A nanobody meets a SPOR domain

How do you grip a surface where leucines and exposed backbone lie right beside charged side chains? That is the problem posed by this site on a SPOR domain-containing protein from Marinobacter.

Here is the target sequence: MPIGELRAREGWTLQLVAGNYESTVLEVLGRASDGSALEYTVGERQGRQWFMLLYGRFASQAEAQAAARNLPPELGVSNAWARAFRSL

And here is the starting nanobody: QLQLVESGGGLVQPGGSLRLSCEASGFTVSSSTMYWYRQAPGKQRELVAFIKRSGTTIYADSVKGRFTISRDNAKNTVYLQMNSLRPEDTAIYYCAKKDDNPYSIGKYWGKGTPVTVSS

This is the structural model for those sequences.
């Protein structure tokens, strides 16, 4: 998903993982159940590619934070970060 | 006793094609996410493609449009069709299976099949 399209969305998401390597994102995506609300994008951080895996669309920060506590265990993610889409 | 046996690697010229096979035993390929990885000399092993239980396929950007992962459930085999091969595709290619335990991030690995792309 182009990062500009994600930044244009209203609401909040959970950043599950991020890193300089696409494999970081693809590894989690491979563990996910079919139909999971997962998207990934690539931006730039400190002159390098920055891959981000995002989970869900929420109307508020509180809803995103609540979802972070109930993530499917197969994702292997314990520290998801609630973010507004416009902050990506 | 779970086993993954890769085959179909070899020497090929740039622009050529190869089809890799991964024959599975001890489980059904359609019951798990199946992966292809590769490792070039002196490099970290990198994910190339995977196919989920549903049949959904995902590819690394470096191979999109050139490689196709597929499976034949009757033969319990996963394939990687590699087209428009480049010298940078030279690597040992490994088949892998996702661990069925949802709390595990581990994988079961084959022994690999070497692919060399060279004039």
């Amino acid at each position: 998903m182009p990062i500009g399209e994600l930044r244009a969305r209203e609401g909040w998401t959970l950043q599950l993982v991020a890193g300089n390597y696409e494999s970081t994102v693809l590894e989690v995506l491979g563990r996910a159940s079919d139909g999971s609300a997962l998207e990934y994008t690539v931006g730039e951080r400190q002159g390098r590619q920055w891959f981000m895996l995002l989970y869900g669309r929420f109307a508020s920060q509180a809803e995103a934070q609540a979802a972070a506590r109930n993530l499917p265990p197969e994702l292997g993610v314990s520290n998801a970060w609630a973010r507004a889409f416009r902050s990506l | 006793q779970l086993q993954l046996v890769e085959s179909g690697g070899g020497l090929v010229q740039p622009g050529g094609s190869l089809r890799l096979s991964c024959e599975a035993s001890g489980f059904t390929v359609s019951s798990s996410t199946m992966y292809w990885y590769r490792q070039a000399p002196g490099k970290q092993r990198e994910l190339v493609a995977f196919i989920k239980r549903s049949g959904t396929t995902i590819y690394a950007d470096s191979v999109k449009g050139r490689f196709t992962i597929s499976r034949d459930n009757a033969k319990n085999t996963v394939y990687l069709q590699m087209n428009s091969l480049r010298p940078e595709d030279t690597a040992i290619y490994y088949c892998a299976k996702k661990d069925d335990n949802p709390y595990s991030i581990g994988k079961y690995w084959g022994k690999g099949t070497p692919v060399t792309v060279s004039s």

Every structure here is predicted, and every verdict on binding is computed from those models, not measured. Numbering runs sequentially along each chain, and residues are the nanobody's unless I assign them to the target. Each candidate is compared with the best design so far, which I call the template.

Candidate 1. The likely effect of phenylalanine in place of Tyr59, in CDR2, is that binding gets neither stronger nor weaker. Either ring only grazes target Glu22 and Leu26, so the hydroxyl seems dispensable. Phe50 loses its contact with target Leu26 at no evident cost. The starting design remains the template.

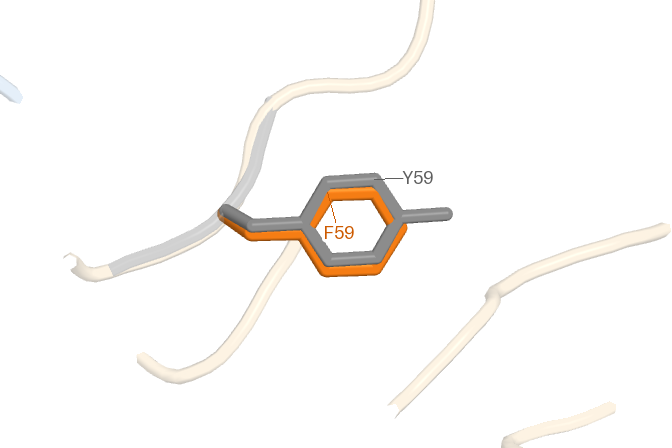
Phenylalanine in place of Tyr59, with the old side chain gray and the new one orange; target residues, blue in other close-ups, are too distant to appear. In every panel, a dashed line is a polar contact in that particular model; the text goes by what most predictions agree on, which may be fewer bonds.

Candidate 2. Lysine in place of Arg53, also in CDR2, is predicted to spare affinity. Both side chains are positive, and both merely brush target Asp34. Thr33 loses its hydrogen bond to the backbone of target Gly30, and Phe50 again leaves target Leu26, suggesting that neither contact is essential. We keep the template.

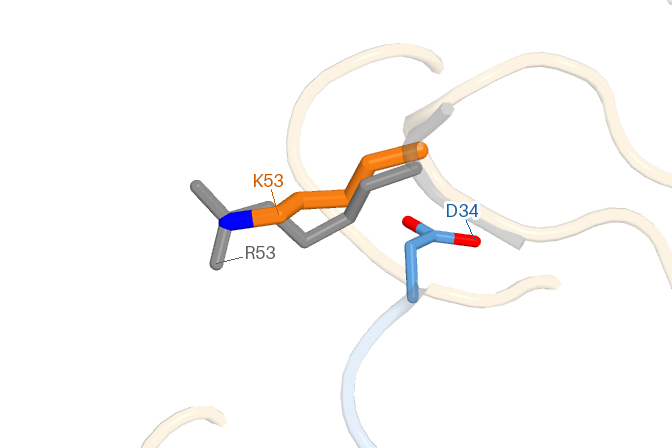
Lysine in place of Arg53, near target Asp34.

Candidate 3. Take methionine in place of Lys52 in CDR2, with glutamate in place of Pro102 and glutamine in place of Ser104 in CDR3. If I had to sum up the prediction, it would be much worse. In the template, Lys52 hydrogen-bonds to the backbone of target Leu29 and Ala32, while Pro102 shares a backbone hydrogen bond with target Glu74. The candidate cannot be placed reliably. Methionine's side chain donates no hydrogen bonds, and the new glutamate may repel target Glu74, but I cannot separate these effects.

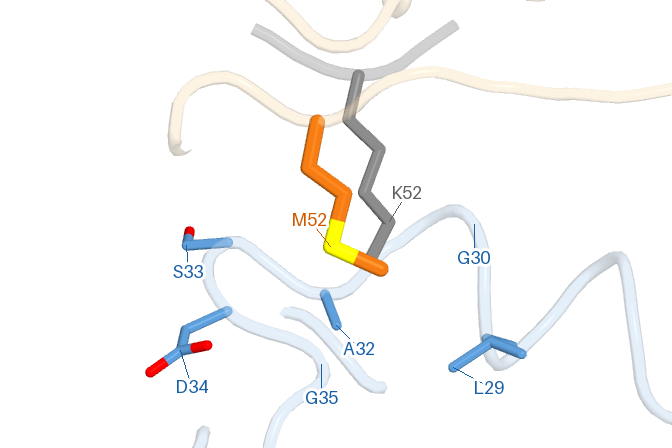
Methionine in place of Lys52, with target Leu29, Ala32 and Asp34.

Candidate 4. With tryptophan in place of Ile58, tyrosine in place of Pro102 and glutamate in place of Ser104, predicted recognition of the target is far poorer. Ile58, in CDR2, normally rests against target Leu29. Two bulky rings might crowd the interface, but with no trustworthy model of this complex, that is conjecture.

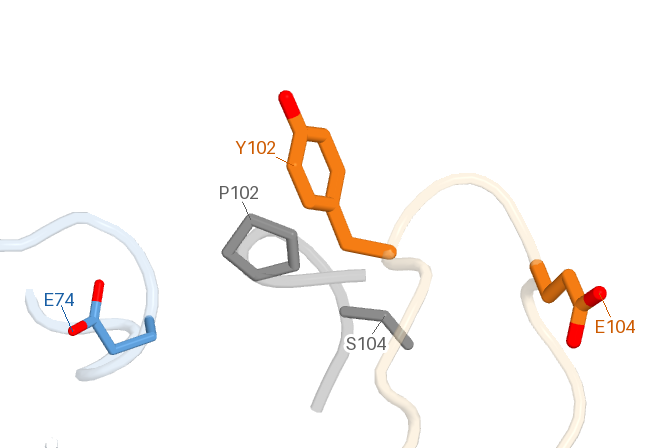
Tyrosine in place of Pro102 and glutamate in place of Ser104, overlaid on the template's pose near target Glu74.

Candidate 5. After putting threonine in place of Lys52, aspartate in place of Ser54 and leucine in place of Pro102, we find the computed affinity is lower. No clear binding geometry emerges. Ser54, in CDR2, hydrogen-bonds to target Asp34 in the template, so aspartate could set two negative charges together just as the nearby lysine disappears.

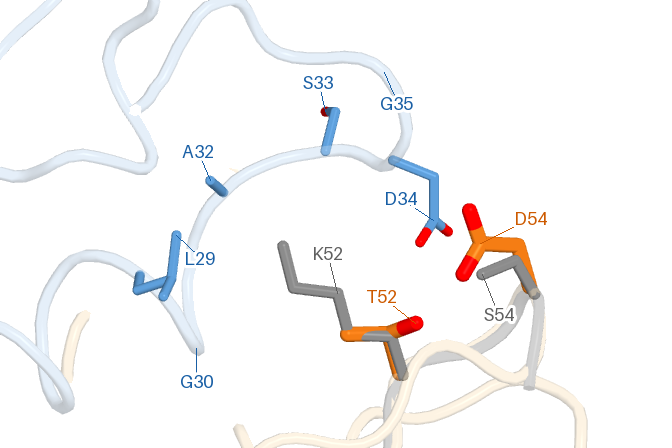
Threonine in place of Lys52 and aspartate in place of Ser54, overlaid on the template's pose near target Leu29, Ala32 and Asp34.

Candidate 6. The likely effect of arginine in place of Tyr103, in CDR3, is that binding stays about the same. The tyrosine lies against target Pro73, whereas arginine finds no lasting partner, and Thr33 loses its bond to target Gly30. Apparently a visible contact can be worth little. The template is unchanged.

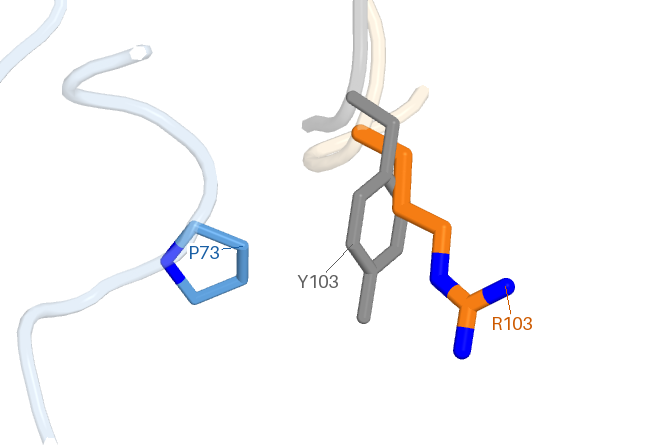
Arginine in place of Tyr103, beside target Pro73.

Candidate 7. Tryptophan in place of Lys52 is predicted to boost affinity greatly. Lysine bonds to the backbone of target Leu29 and Ala32 and leans on target Asp34. Tryptophan keeps the bond to target Ala32 and presses against target Leu29 and Gly35. I infer that indole suits this spot because it combines a hydrogen-bond donor with a broad nonpolar face. Elsewhere, Lys98 gains a salt bridge to target Glu74, which may also help, while Thr33, Phe50 and Ser54 give up some contact. This becomes the template.

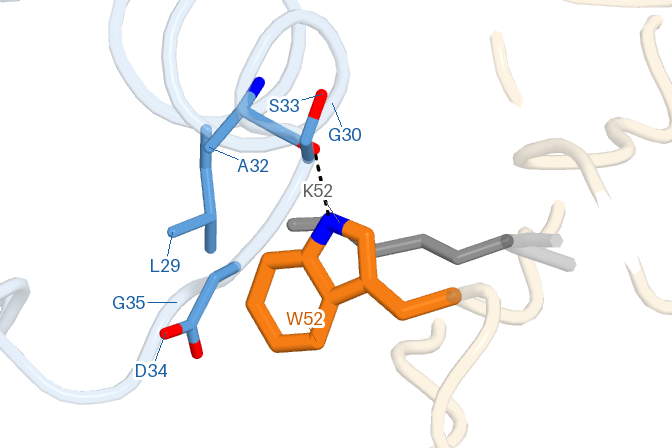
Tryptophan in place of Lys52, with target Leu29, Ala32 and Gly35.

Candidate 8. Now CDR3 receives tyrosine in place of Pro102, tyrosine in place of Ile105 and arginine in place of Lys107. Summed up, the prediction is far worse. Tyr102 touches target Glu74 but lacks the backbone hydrogen bond, while Tyr105 still meets target Arg31. Target Glu27 loses both its salt bridge with position 107 and its contacts with framework Tyr37. That plausibly hurts, and it shows that keeping a charge need not keep a salt bridge.

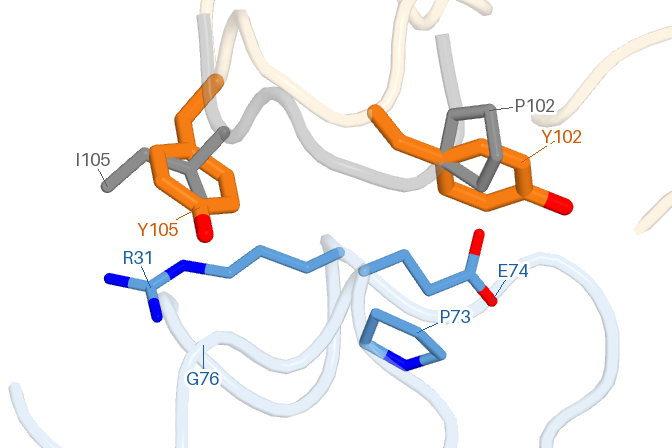
Tyrosines in place of Ile105 and Pro102, with target Arg31, Pro73 and Glu74.

Candidate 9. With alanine in place of Phe50, in CDR2, modelled recognition is much poorer. The phenyl ring covers target Leu29 and Gly30, and without it the nanobody has no convincing placement. Glycine leaves an open patch on a helix, which a ring can cover and a methyl group probably cannot.

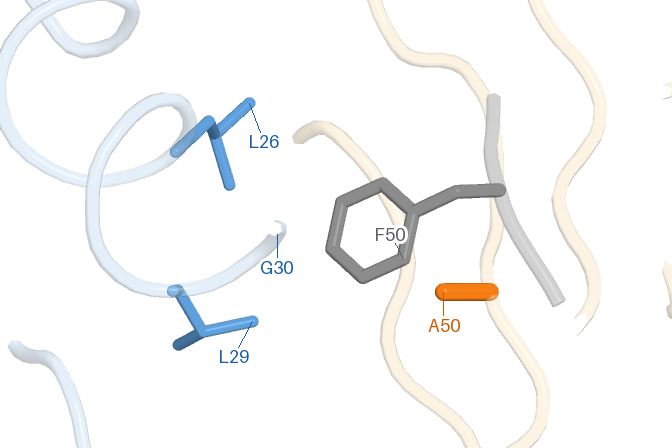
Alanine in place of Phe50, facing target Leu26, Leu29 and Gly30.

Candidate 10. After proline goes in place of Lys98, glycine in place of Asp99 and serine in place of Pro102, expected affinity is far lower. The bound arrangement becomes uncertain. Proline cannot reproduce the salt bridge from Lys98 to target Glu74, and although Asp99 has no regular partner on the target, shuffling proline and glycine could reshape CDR3.

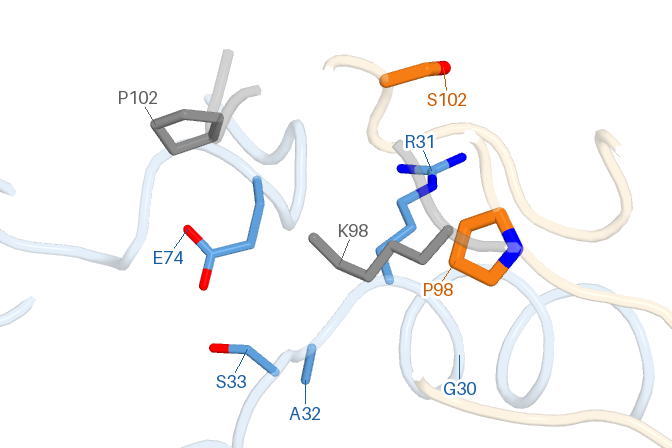
Proline in place of Lys98 and serine in place of Pro102, with target Arg31 and Glu74.

Candidate 11. The likely effect of leucine in place of Trp52, phenylalanine in place of Tyr103 and glutamate in place of Lys107 is that binding gets much weaker. Lacking a dependable structure, I reason from the template. Leucine has no side-chain donor for target Ala32, and glutamate would face target Glu27 with a like charge. Either could contribute.

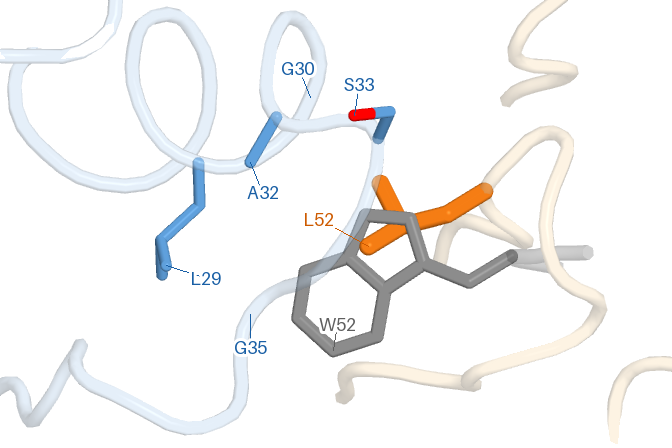
Leucine in place of Trp52, with target Leu29, Ala32 and Gly35.

Candidate 12. Glutamine in place of Lys98 is predicted to compromise affinity severely. Lysine lies along target Arg31 and pairs with target Glu74; glutamine trades these contacts for a hydrogen bond to the backbone of target Arg31. This substitution stands alone, so it argues that a neutral polar group cannot replace lysine's reach and charge.

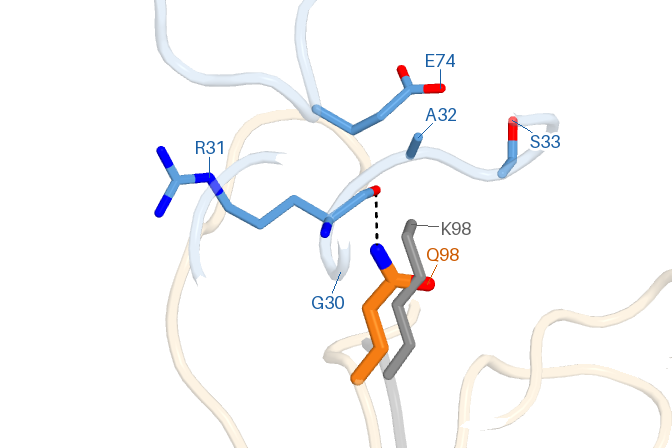
Glutamine in place of Lys98, near target Arg31 and Glu74.

Candidate 13. If I had to sum up the prediction for glutamine in place of Tyr35 in a word, it would be worse, and by a wide margin. This CDR1 tyrosine sits on target Gly30 and hydrogen-bonds to its backbone. Glutamine can form hydrogen bonds too, yet yields no well-defined complex, so the ring's shape and reach probably matter.

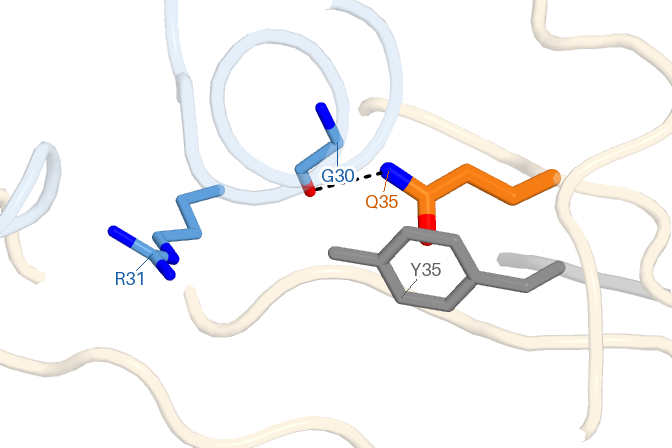
Glutamine in place of Tyr35, beside target Gly30 and Arg31.

Candidate 14. With serine in place of Arg53, valine in place of Ile58 and isoleucine in place of Pro102, predicted recognition is better. The contacts do not explain why. Position 53 stays uninvolved, valine touches target Leu29 more lightly than isoleucine does, and Ile102 preserves the backbone hydrogen bond with target Glu74. All three substitutions pass together into the new template.

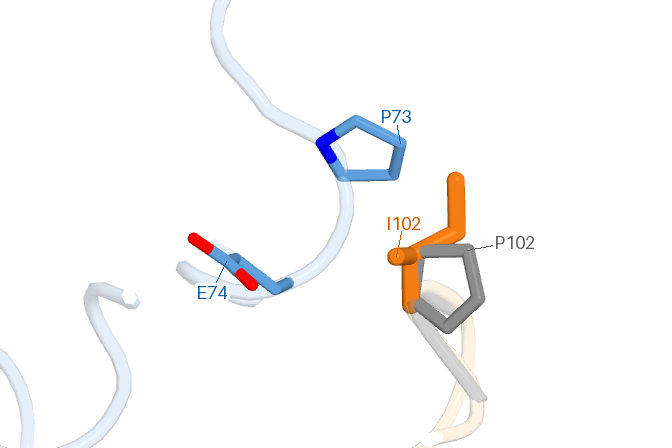
Isoleucine in place of Pro102, beside target Pro73 and Glu74.

Candidate 15. After glutamate goes in place of Phe50, computed affinity is far lower. The ring covering target Leu29 and Gly30 is gone, and the model cannot settle on a binding mode. As with alanine, lost nonpolar packing is the likely cause, perhaps compounded here by the cost of burying a charge.

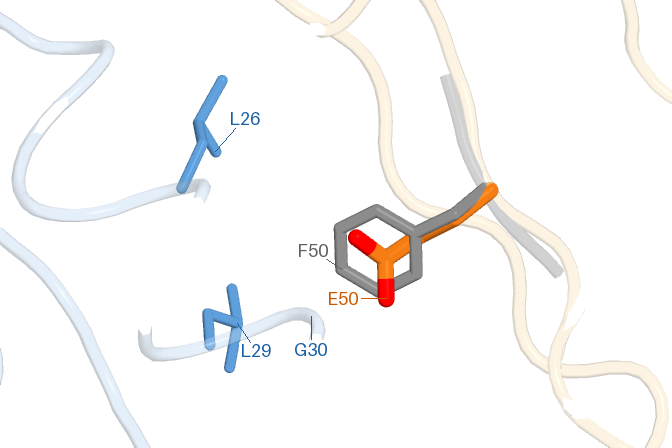
Glutamate in place of Phe50, overlaid on the template's pose near target Leu26, Leu29 and Gly30.

Candidate 16. The likely effect of threonine in place of Met34, lysine in place of Trp52 and aspartate in place of Asn101 is that binding gets much weaker. Lysine resumes its original contacts, giving up the ring's packing against target Leu29, Ser33 and Gly35. That agrees with candidate 7, although positions 34 in CDR1 and 101 in CDR3, neither in persistent contact, might act indirectly.

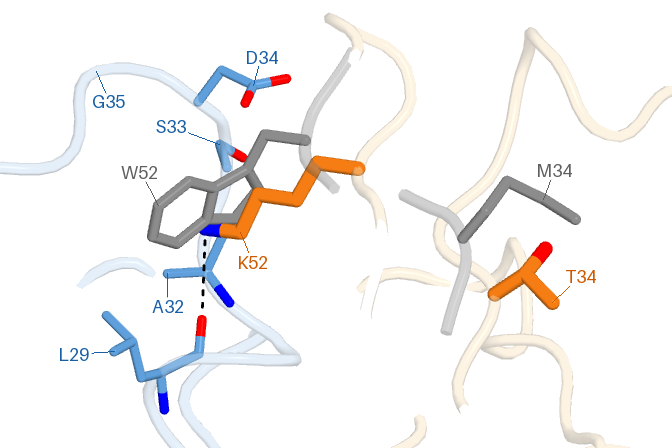
Lysine in place of Trp52 and threonine in place of Met34, with target Leu29, Ala32 and Asp34.

Candidate 17. Tyrosine in place of Ile105, this time alone, is predicted to compromise affinity. Tyrosine retains the contact with target Arg31, reaches target Glu74 and Gly76, and hydrogen-bonds to the backbone of target Pro73. Nothing there accounts for the decline, so added contacts are no guarantee of a better design.

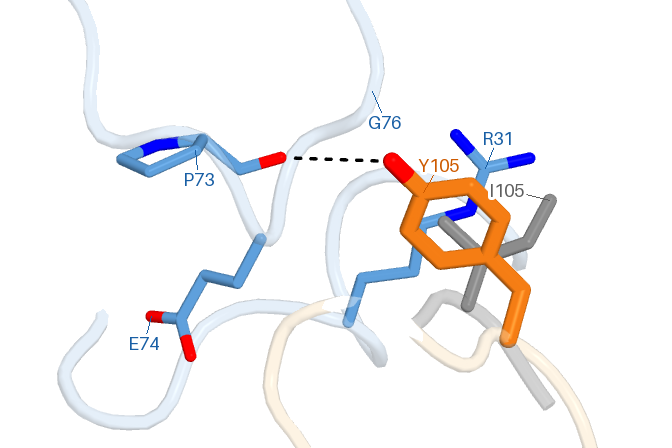
Tyrosine in place of Ile105, with target Arg31, Pro73, Glu74 and Gly76.

Candidate 18. Consider tyrosine in place of Thr33, lysine in place of Ile102 and methionine in place of Tyr103. In brief, the prediction is much worse. In the template, Thr33 of CDR1 skims target Gly30 and Ala32, while the other two meet target Glu74 and Pro73. A ring at position 33 may not fit, but this complex is too uncertain to tell.

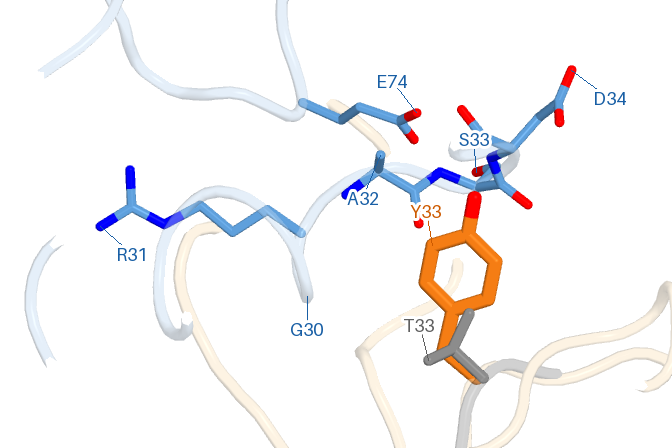
Tyrosine in place of Thr33, overlaid on the template's pose near target Gly30 and Ala32.

Candidate 19. With phenylalanine in place of Tyr35, leucine in place of Tyr59 and phenylalanine in place of Ile102, expected recognition is far poorer. Phe35 still covers target Gly30 but has no hydroxyl to bond with it. Phe102 rests on target Pro73 without the backbone bond to target Glu74, and Leu59 stays peripheral. Either missing hydrogen bond could matter.

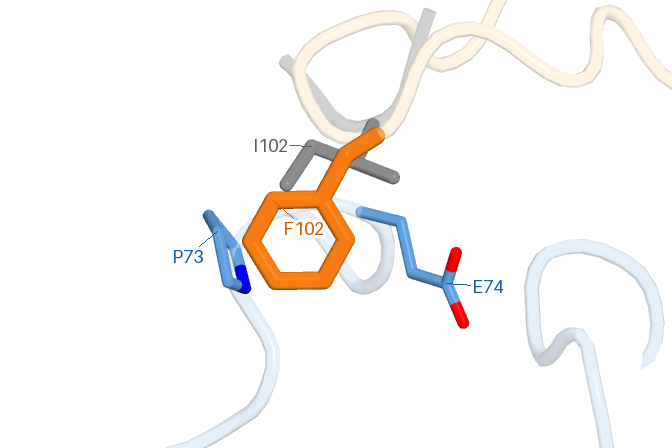
Phenylalanine in place of Ile102, beside target Pro73 and Glu74.

The best design overall is candidate 14, carrying Trp52, Ser53, Val58 and Ile102. It is predicted to bind far better than the starting nanobody, with moderate confidence in the modelled interface.

Here is its sequence: QLQLVESGGGLVQPGGSLRLSCEASGFTVSSSTMYWYRQAPGKQRELVAFIWSSGTTVYADSVKGRFTISRDNAKNTVYLQMNSLRPEDTAIYYCAKKDDNIYSIGKYWGKGTPVTVSS

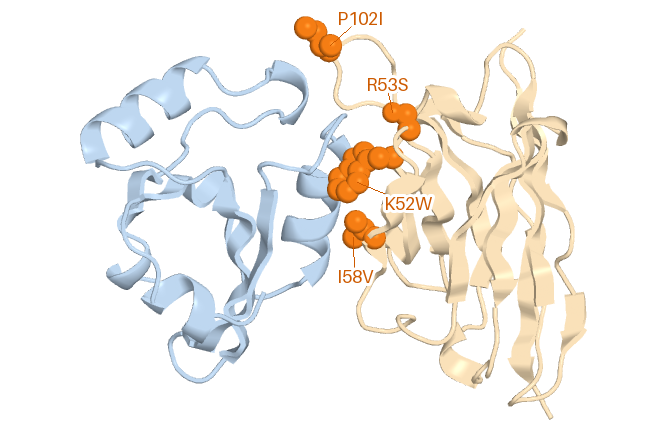
The whole final complex, with the target pale blue, the nanobody pale orange and the side chains that differ from the start as orange spheres.

So what does this target want? The predictions favor aromatic side chains over the stretch from target Leu29 to Gly35: Phe50 for nonpolar cover, and Tyr35 and Trp52 for packing combined with hydrogen bonds to the target's backbone. They favor lysine at 98, paired with target Glu74. The best design also keeps Lys107 and Tyr37 on target Glu27, and Leu47 on target Leu26, though none of these is tested alone. Isoleucine is preferred to tyrosine at 105, and proline or isoleucine at 102 preserves the backbone bond to target Glu74. Positions 53, 59 and 103 tolerate the single substitutions tried.

The predictions argue against removing the rings at 35, 50 or 52, or neutralizing Lys98. More tentatively, because the evidence comes from combined substitutions, they disfavor aromatics at 102 and new acidic side chains facing target Glu27, Asp34 or Glu74.